Scientist: The target is a bacterial YgiT-type zinc finger domain-containing protein: MKCFLCKGDMINKNTNYFLDLDGSIIIIKNVPSLVCDQCGEVFYENEVMKRIEKIIDLFKNALTEIAIVNYDNKVA

The starting nanobody, numbered sequentially along its chain, is: QLQLVESGGGLVQAGGSMRLSCAASGSFDIYHMGWHRQAPGKQRELVAAIQFKYTRYDDSVKGRFTISRDNTKNTVYLQMNSLKVEDTAVYYCARYSHDTNRASYWGQGTQVTVSS

This is the structural model for those sequences.
Amino acid sequence: MKCFLCKGDMINKNTNYFLDLDGSIIIIKNVPSLVCDQCGEVFYENEVMKRIEKIIDLFKNALTEIAIVNYDNKVA
Amino acid sequence: QLQLVESGGGLVQAGGSMRLSCAASGSFDIYHMGWHRQAPGKQRELVAAIQFKYTRYDDSVKGRFTISRDNTKNTVYLQMNSLKVEDTAVYYCARYSHDTNRASYWGQGTQVTVSS
């Protein structure tokens, strides 16, 4: 698959996602990602994006200031 | 190759309203997007950003500007109300990298001119 921003190849790779929203820091480890081998840009498939949003909502709703979670962990 | 295309700019009277659109031509995600502006002789500055459902605004536009996203149209909007002459600038849409949270791809810009 070709990169959306350049002509490099997209590689399946786990990456860490970092979010800092006004006093809440959330790190999601081992996110299934598409990474361009030339420009390094990171992309997510739609299902991955939906799961990331659910994880963020869980910790934001719990008023968590800092959370480090694995992408594969079960969400209640 | 993917493009970000801004539209909706033009001339508007102070106190008026305008909506900018940023259409992403491609199948890449628009989860972390932003609007920046650059007035003549000034540095480009952040106006508004959206990351998933969370939004943030520069203090100078809070309460007047609203950023939103329509995933079905692959488009990000900037609704600008109560416009001031100081809002005159070229407005740029940007996509932010998920790993750095910094703008990595820019549109060509659309001019907004607010007359008194």

Colleague: All structures and binding outcomes here are computed, and none is measured.

Scientist: Does K53E/R95G/D99S in the binder weaken or strengthen binding?

Colleague: It weakens predicted binding, so the starting design stays. Binder K53 and R95 originally form salt bridges with target D57 and E41, while binder D99 rests on target V42. The variant has no reliable pose. Losing both bridges is a plausible cause, though the three substitutions cannot be separated.

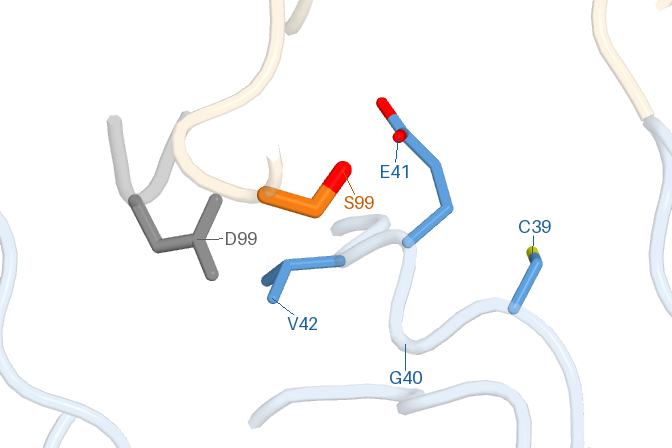
Binder D99S is overlaid on the earlier pose near target C39, G40, E41 and V42, with the old side chain gray, the new one orange and target residues blue. Here and below, any dashes link polar atoms that lie close in one sampled model; some don't hold up in repeat predictions, and the text doesn't count them.

Scientist: Would S27L/F52I/H98L hurt the binder's grip?

Colleague: Yes, it is predicted to weaken binding. Binder S27 only grazes target F4, but binder F52 and H98 both lie against target Y17 and other hydrophobic side chains. Removing both rings may cost that packing, but the variant cannot be placed confidently enough to tell.

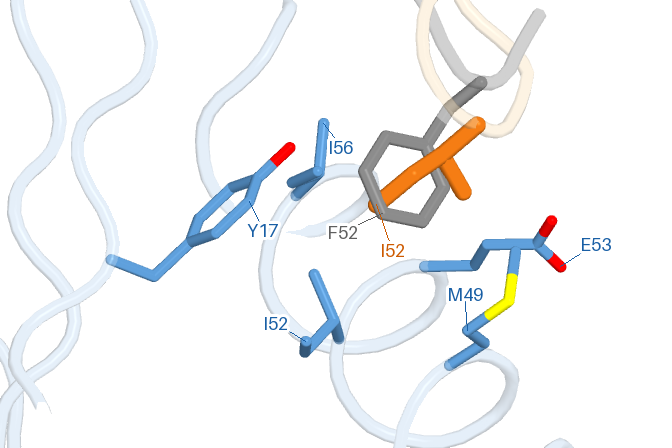
Binder F52I is shown with target Y17, M49, I52, E53 and I56.

Scientist: Would D29G bind less well than the starting design?

Colleague: No, it is expected to bind better, and becomes the best design so far. In CDR1, D29 touches target M49, whereas glycine just brushes target F43. Binder F28 gains contacts with target L34 and E45, and binder Y31 with target Y17, although binder Y54 loses its hydrogen bond to target D57. Glycine's flexibility may let the neighboring rings settle.

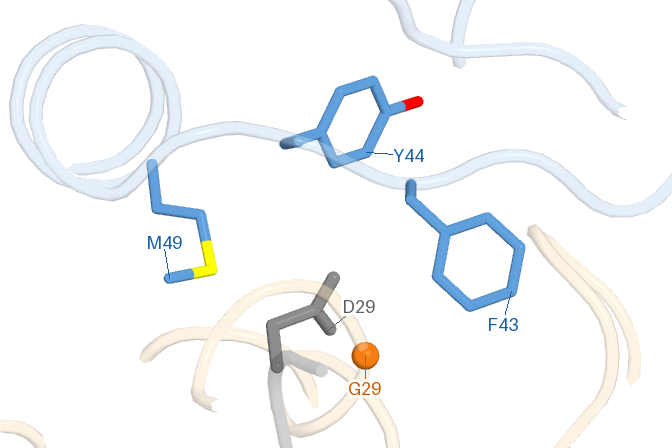
Binder D29G is shown with target F43, Y44 and M49.

Scientist: Would adding F52L outcompete the best design so far?

Colleague: No, it is predicted to lose. In CDR2, leucine keeps phenylalanine's contacts with target Y17, M49 and E53, but gives up target L19, Y44, I52 and I56. In this pose, the smaller side chain seems to fill the hydrophobic patch less fully.

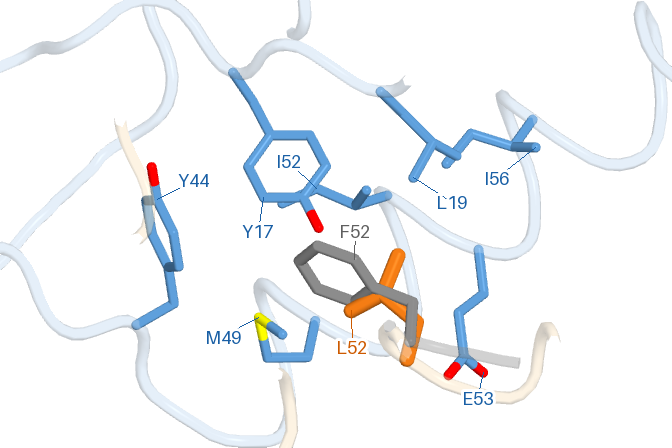
Binder F52L is shown with target Y17, L19, Y44, M49, I52, E53 and I56.

Scientist: After F28L/K53H/H98F, does the binder attach better?

Colleague: No, its modelled attachment is far weaker, with no dependable pose. Beforehand, binder F28 nestles against target F4, L34, F43 and E45, binder K53 pairs with target D57, and binder H98 hydrogen-bonds to target Y44. Leucine is smaller, histidine is mostly neutral, and phenylalanine cannot make that hydrogen bond, so each could contribute.

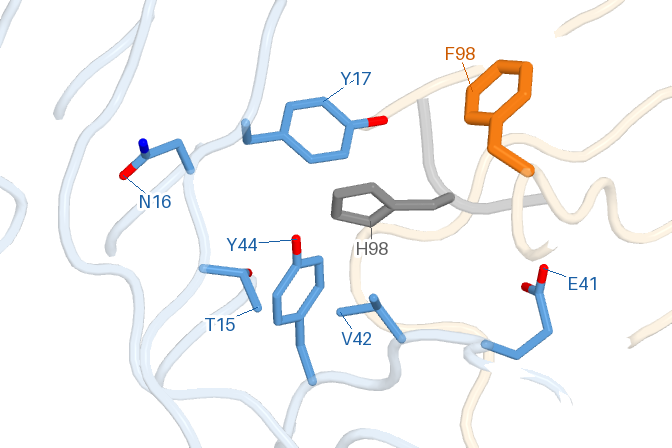
Binder H98F is overlaid on the earlier pose near target Y17, E41, V42 and Y44.

Scientist: Does F52N weaken or strengthen binding?

Colleague: It greatly weakens predicted binding, and no trustworthy pose emerges. Binder F52 sits among target Y17, M49, I52 and I56, where a short, polar asparagine probably sacrifices packing and is costly to bury.

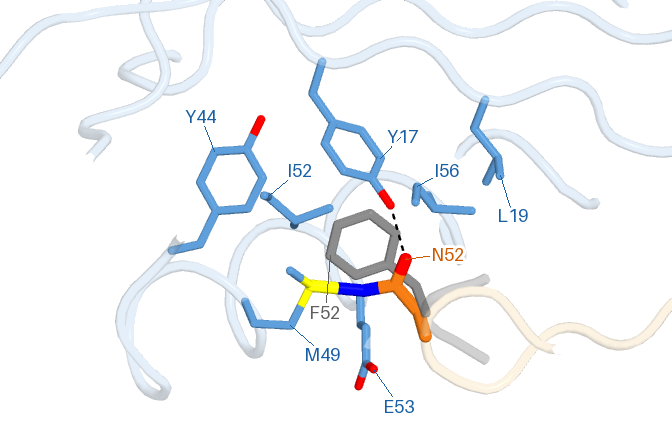
Binder F52N is shown with target residues including Y17, M49, I52 and I56.

Scientist: Would S97N/H98P/D99S hurt the binder's grip?

Colleague: No, it improves the predicted grip, and all three CDR3 substitutions join D29G. Binder position 97 goes from grazing target E41 to packing against target V42. Binder P98 loses histidine's hydrogen bonds to target E41 and Y44, but rests on target Y17 and Y44 and bonds backbone to backbone with target F18. Binder S99 makes only glancing contacts, where aspartate lay against target Y17.

The pose shifts too, bringing binder H32 onto target Y17 and M49. Proline may stiffen the loop in a shape that suits the target strand, but no single substitution can take the credit.

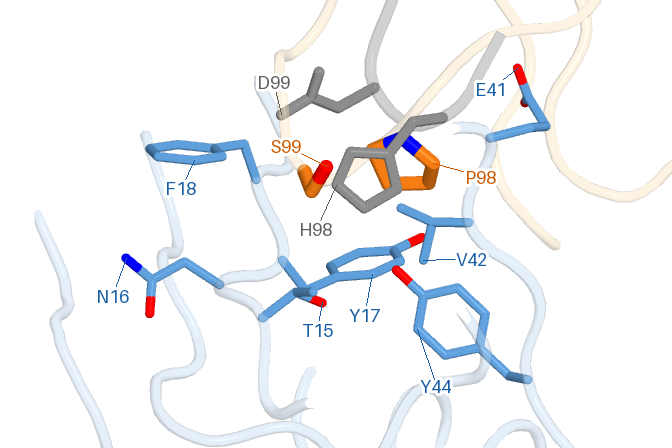
Binder H98P and D99S are shown with target T15, N16, Y17, F18, E41, V42 and Y44.

Scientist: Would F52W/Y96R/Y105V bind less well than the best design so far?

Colleague: Yes, far less well in the prediction. At binder position 52, tryptophan keeps target M49 and I56 but loses target Y17, I52 and E53, perhaps because it is too bulky. Binder R96 finds no stable partner where tyrosine skimmed target E41, and binder V105 scarcely reaches target L5, on which tyrosine rested. The blame may be shared.

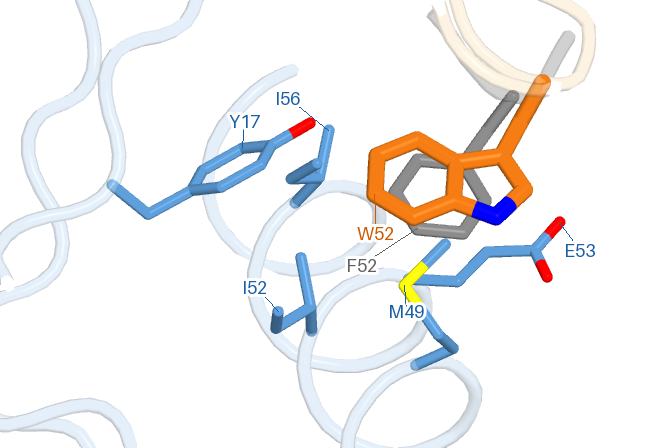
Binder F52W is shown with target Y17, M49, I52, E53 and I56.

Scientist: Would S99I outcompete the best design so far?

Colleague: No, it is expected to lose by a wide margin. Isoleucine packs against target V42, which serine only brushes, but binder P98 leaves target Y17 and binder Q51 loses its hydrogen bond to the target F18 backbone. The larger side chain may displace the loop, costing more than the added contact provides.

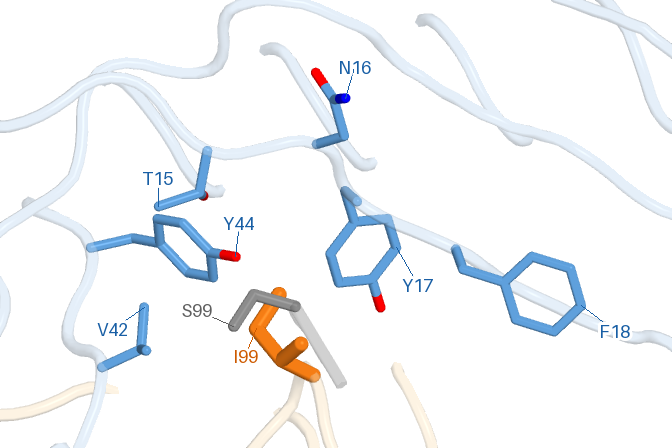
Binder S99I is shown with target T15, N16, Y17, F18, V42 and Y44.

Scientist: Does the binder attach better after Y54V?

Colleague: No, predicted attachment is much poorer. Binder Y54 lies across target L19, L21, I56 and K60 and, in the current pose, hydrogen-bonds to target D57. Valine retains only the two leucines. It apparently lacks the reach to span from the target's strand to its helix, and it has no hydroxyl.

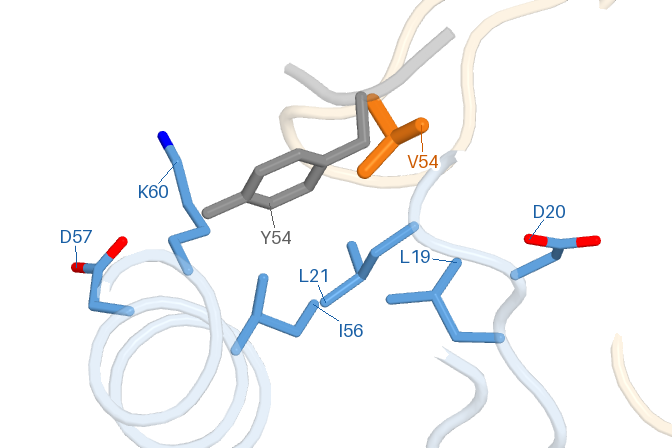
Binder Y54V is shown with target L19, D20, L21, I56, D57 and K60.

Scientist: Does Y54E/R95E/N97W weaken or strengthen binding?

Colleague: It sharply weakens computed binding and leaves the pose uncertain. Binder Y54 and R95 normally engage target D57 and E41, so glutamates there would probably face like charges. Tryptophan might also crowd the spot where binder N97 meets target V42.

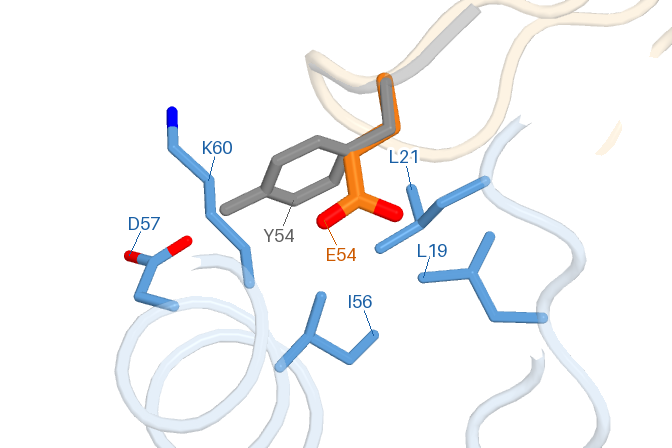
Binder Y54E is overlaid on the earlier pose near target L19, L21, I56, D57 and K60.

Scientist: Would F52Y hurt the binder's grip?

Colleague: Yes, it is predicted to weaken it severely. Tyrosine gains a hydrogen bond to target E53 and still touches target M49, but loses phenylalanine's packing with target Y17, I52 and I56. Satisfying the added hydroxyl may draw the ring out of the hydrophobic patch.

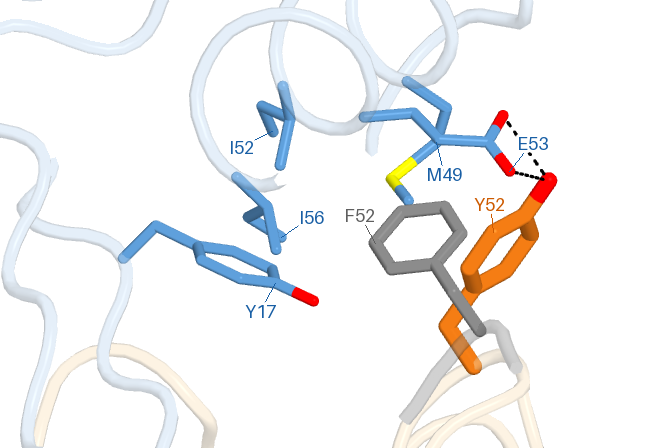
Binder F52Y is shown with target Y17, M49, I52, E53 and I56.

Scientist: Would R95F bind less well than the best design so far?

Colleague: Yes, much less well, as modelled. Binder R95 forms a salt bridge with target E41, hydrogen-bonds to the target V42 backbone and leans on target F43. Phenylalanine keeps only the last contact, suggesting that packing cannot replace arginine's charged, hydrogen-bonding tip.

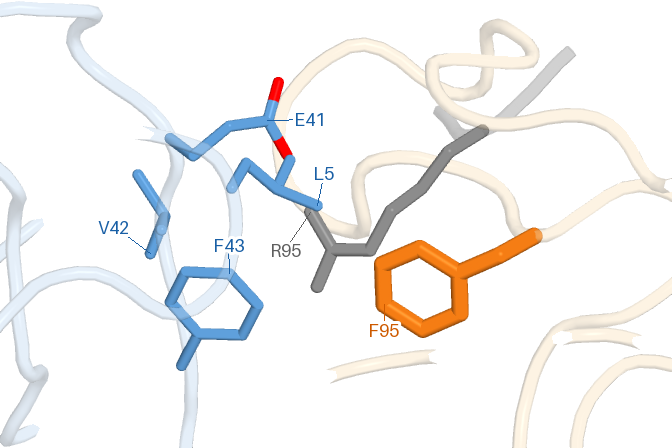
Binder R95F is shown with target L5, E41, V42 and F43.

Scientist: Would H32N outcompete the best design so far?

Colleague: No, the prediction has it losing. Binder H32 hydrogen-bonds to target Y17 and packs against target Y17, Y44 and M49, whereas asparagine holds no lasting contact. Binder I30 picks up those partners, but binder Y31 and F52 come off target M49. The histidine ring seems to help seat CDR1.

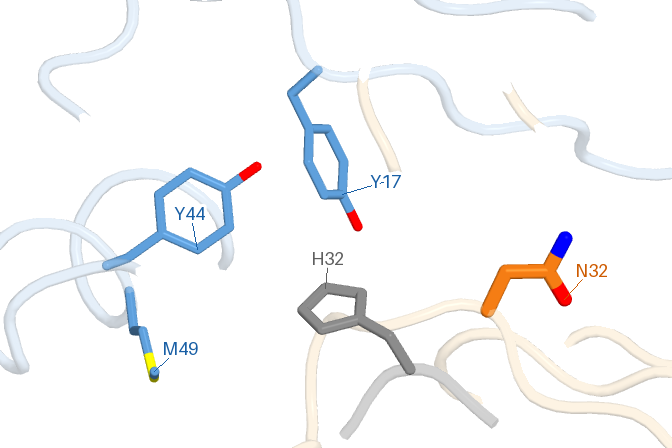
Binder H32N is shown with target Y17, Y44 and M49.

Scientist: With the CDR3 substitutions now present, does the binder attach better after F52L?

Colleague: Yes, it is predicted to attach better, and F52L is carried forward. Leucine keeps target M49, I52 and E53 while giving up target Y17 and I56. Beside it, binder K53 and Y54 gain backbone-mediated hydrogen bonds with target E53.

The same substitution lowered predicted binding before CDR3 changed, and there it lost target I52. Binder H32 now also covers target Y17, so the shifted pose may have less need for the phenylalanine ring and let a smaller residue bring CDR2 against the helix.

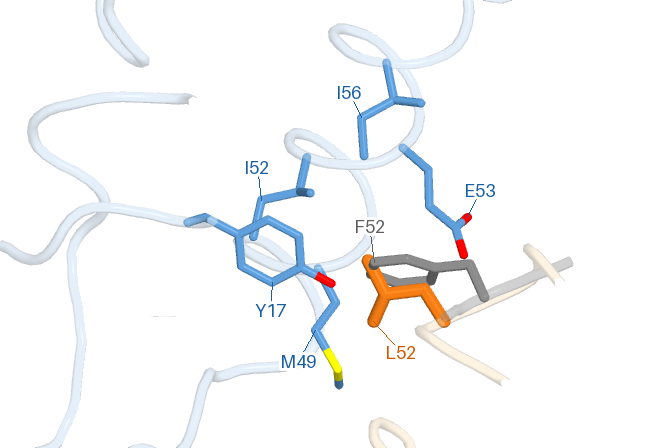
Binder F52L is shown with target Y17, M49, I52, E53 and I56.

Scientist: Does Q51E weaken or strengthen binding?

Colleague: Neither; predicted binding is steady, and binder Q51 stays. Glutamate keeps the packing against target L19 but loses glutamine's hydrogen bonds to target Y17 and the F18 backbone. The contacts do not explain why that costs so little.

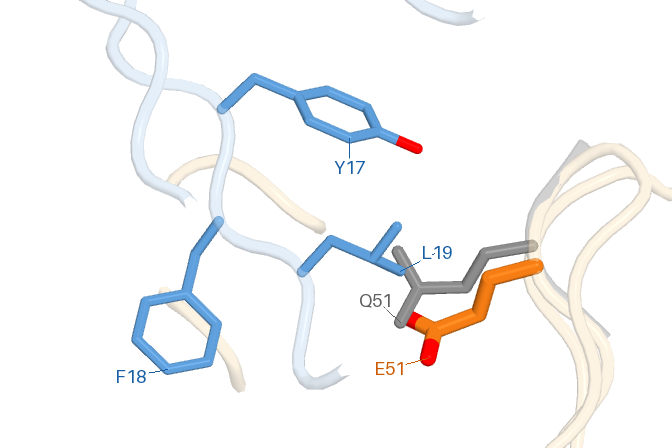
Binder Q51E is shown with target Y17, F18 and L19.

Scientist: Would S99N hurt the binder's grip?

Colleague: Yes, the modelled grip is far weaker. Binder S99 now rests on target T15, while asparagine instead touches target V42 and hydrogen-bonds to the target N16 backbone. Meanwhile, binder H32 loses target Y44 and binder L52 loses target I52. As with isoleucine, a larger residue here appears to disturb packing elsewhere.

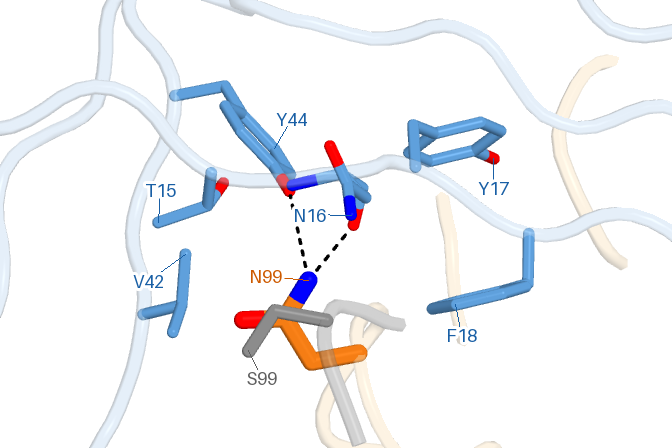
Binder S99N is shown with target T15, N16, Y17, F18, V42 and Y44.

Scientist: Would H32N/K53G/S99V bind less well than the best design so far?

Colleague: Yes, it is expected to bind far less well. Binder N32 loses histidine's hold on target Y17 and Y44, and binder G53 loses lysine's contacts with target E53 and D57. Binder V99 keeps target T15 and adds target V42, and the pose shifts. H32N was unfavorable alone, but all three may contribute.

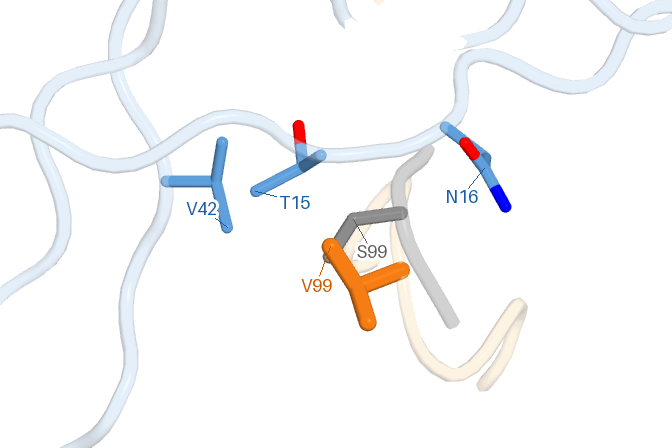
Binder S99V is shown with target T15, N16 and V42.

Scientist: Which design is best overall?

Colleague: The one carrying D29G/F52L/S97N/H98P/D99S: QLQLVESGGGLVQAGGSMRLSCAASGSFGIYHMGWHRQAPGKQRELVAAIQLKYTRYDDSVKGRFTISRDNTKNTVYLQMNSLKVEDTAVYYCARYNPSTNRASYWGQGTQVTVSS

It is predicted to bind far better than the start, with moderate confidence in its interface.

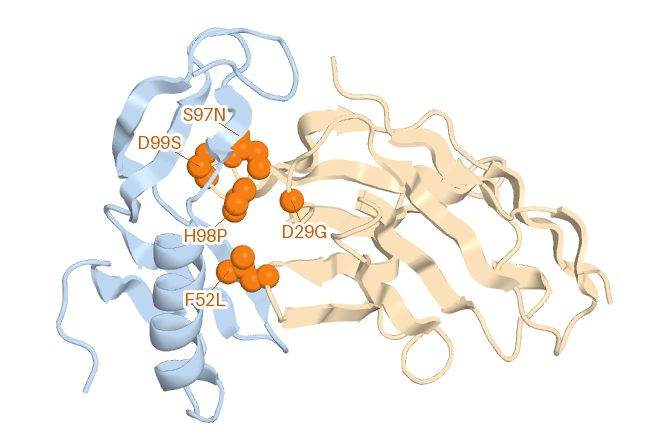
The final complex is shown with the target pale blue, the binder pale orange and side chains that differ from the start as orange spheres.

Scientist: What does this target want from a binder?

Colleague: The predictions favor hydrophobic packing flanked by complementary charges. Binder position 52 needs a nonpolar side chain against target M49 and I52: leucine with the final CDR3, phenylalanine with the earlier one. Binder Y54 supplies a long aromatic side chain spanning strand and helix, and binder H32 a hydrogen-bonding ring at target Y17. Binder R95 and K53 supply positive charges for target E41 and D57, though only arginine's role is tested alone.

They also favor glycine at binder position 29 and N97, P98 and S99 as a set, while position 51 tolerates glutamate. They disfavor asparagine or tyrosine at 52, shrinking 54, removing the ring at 32 or the charge at 95, and enlarging 99. An added contact or hydrogen bond is no gain in predicted binding if the surrounding interface loses more.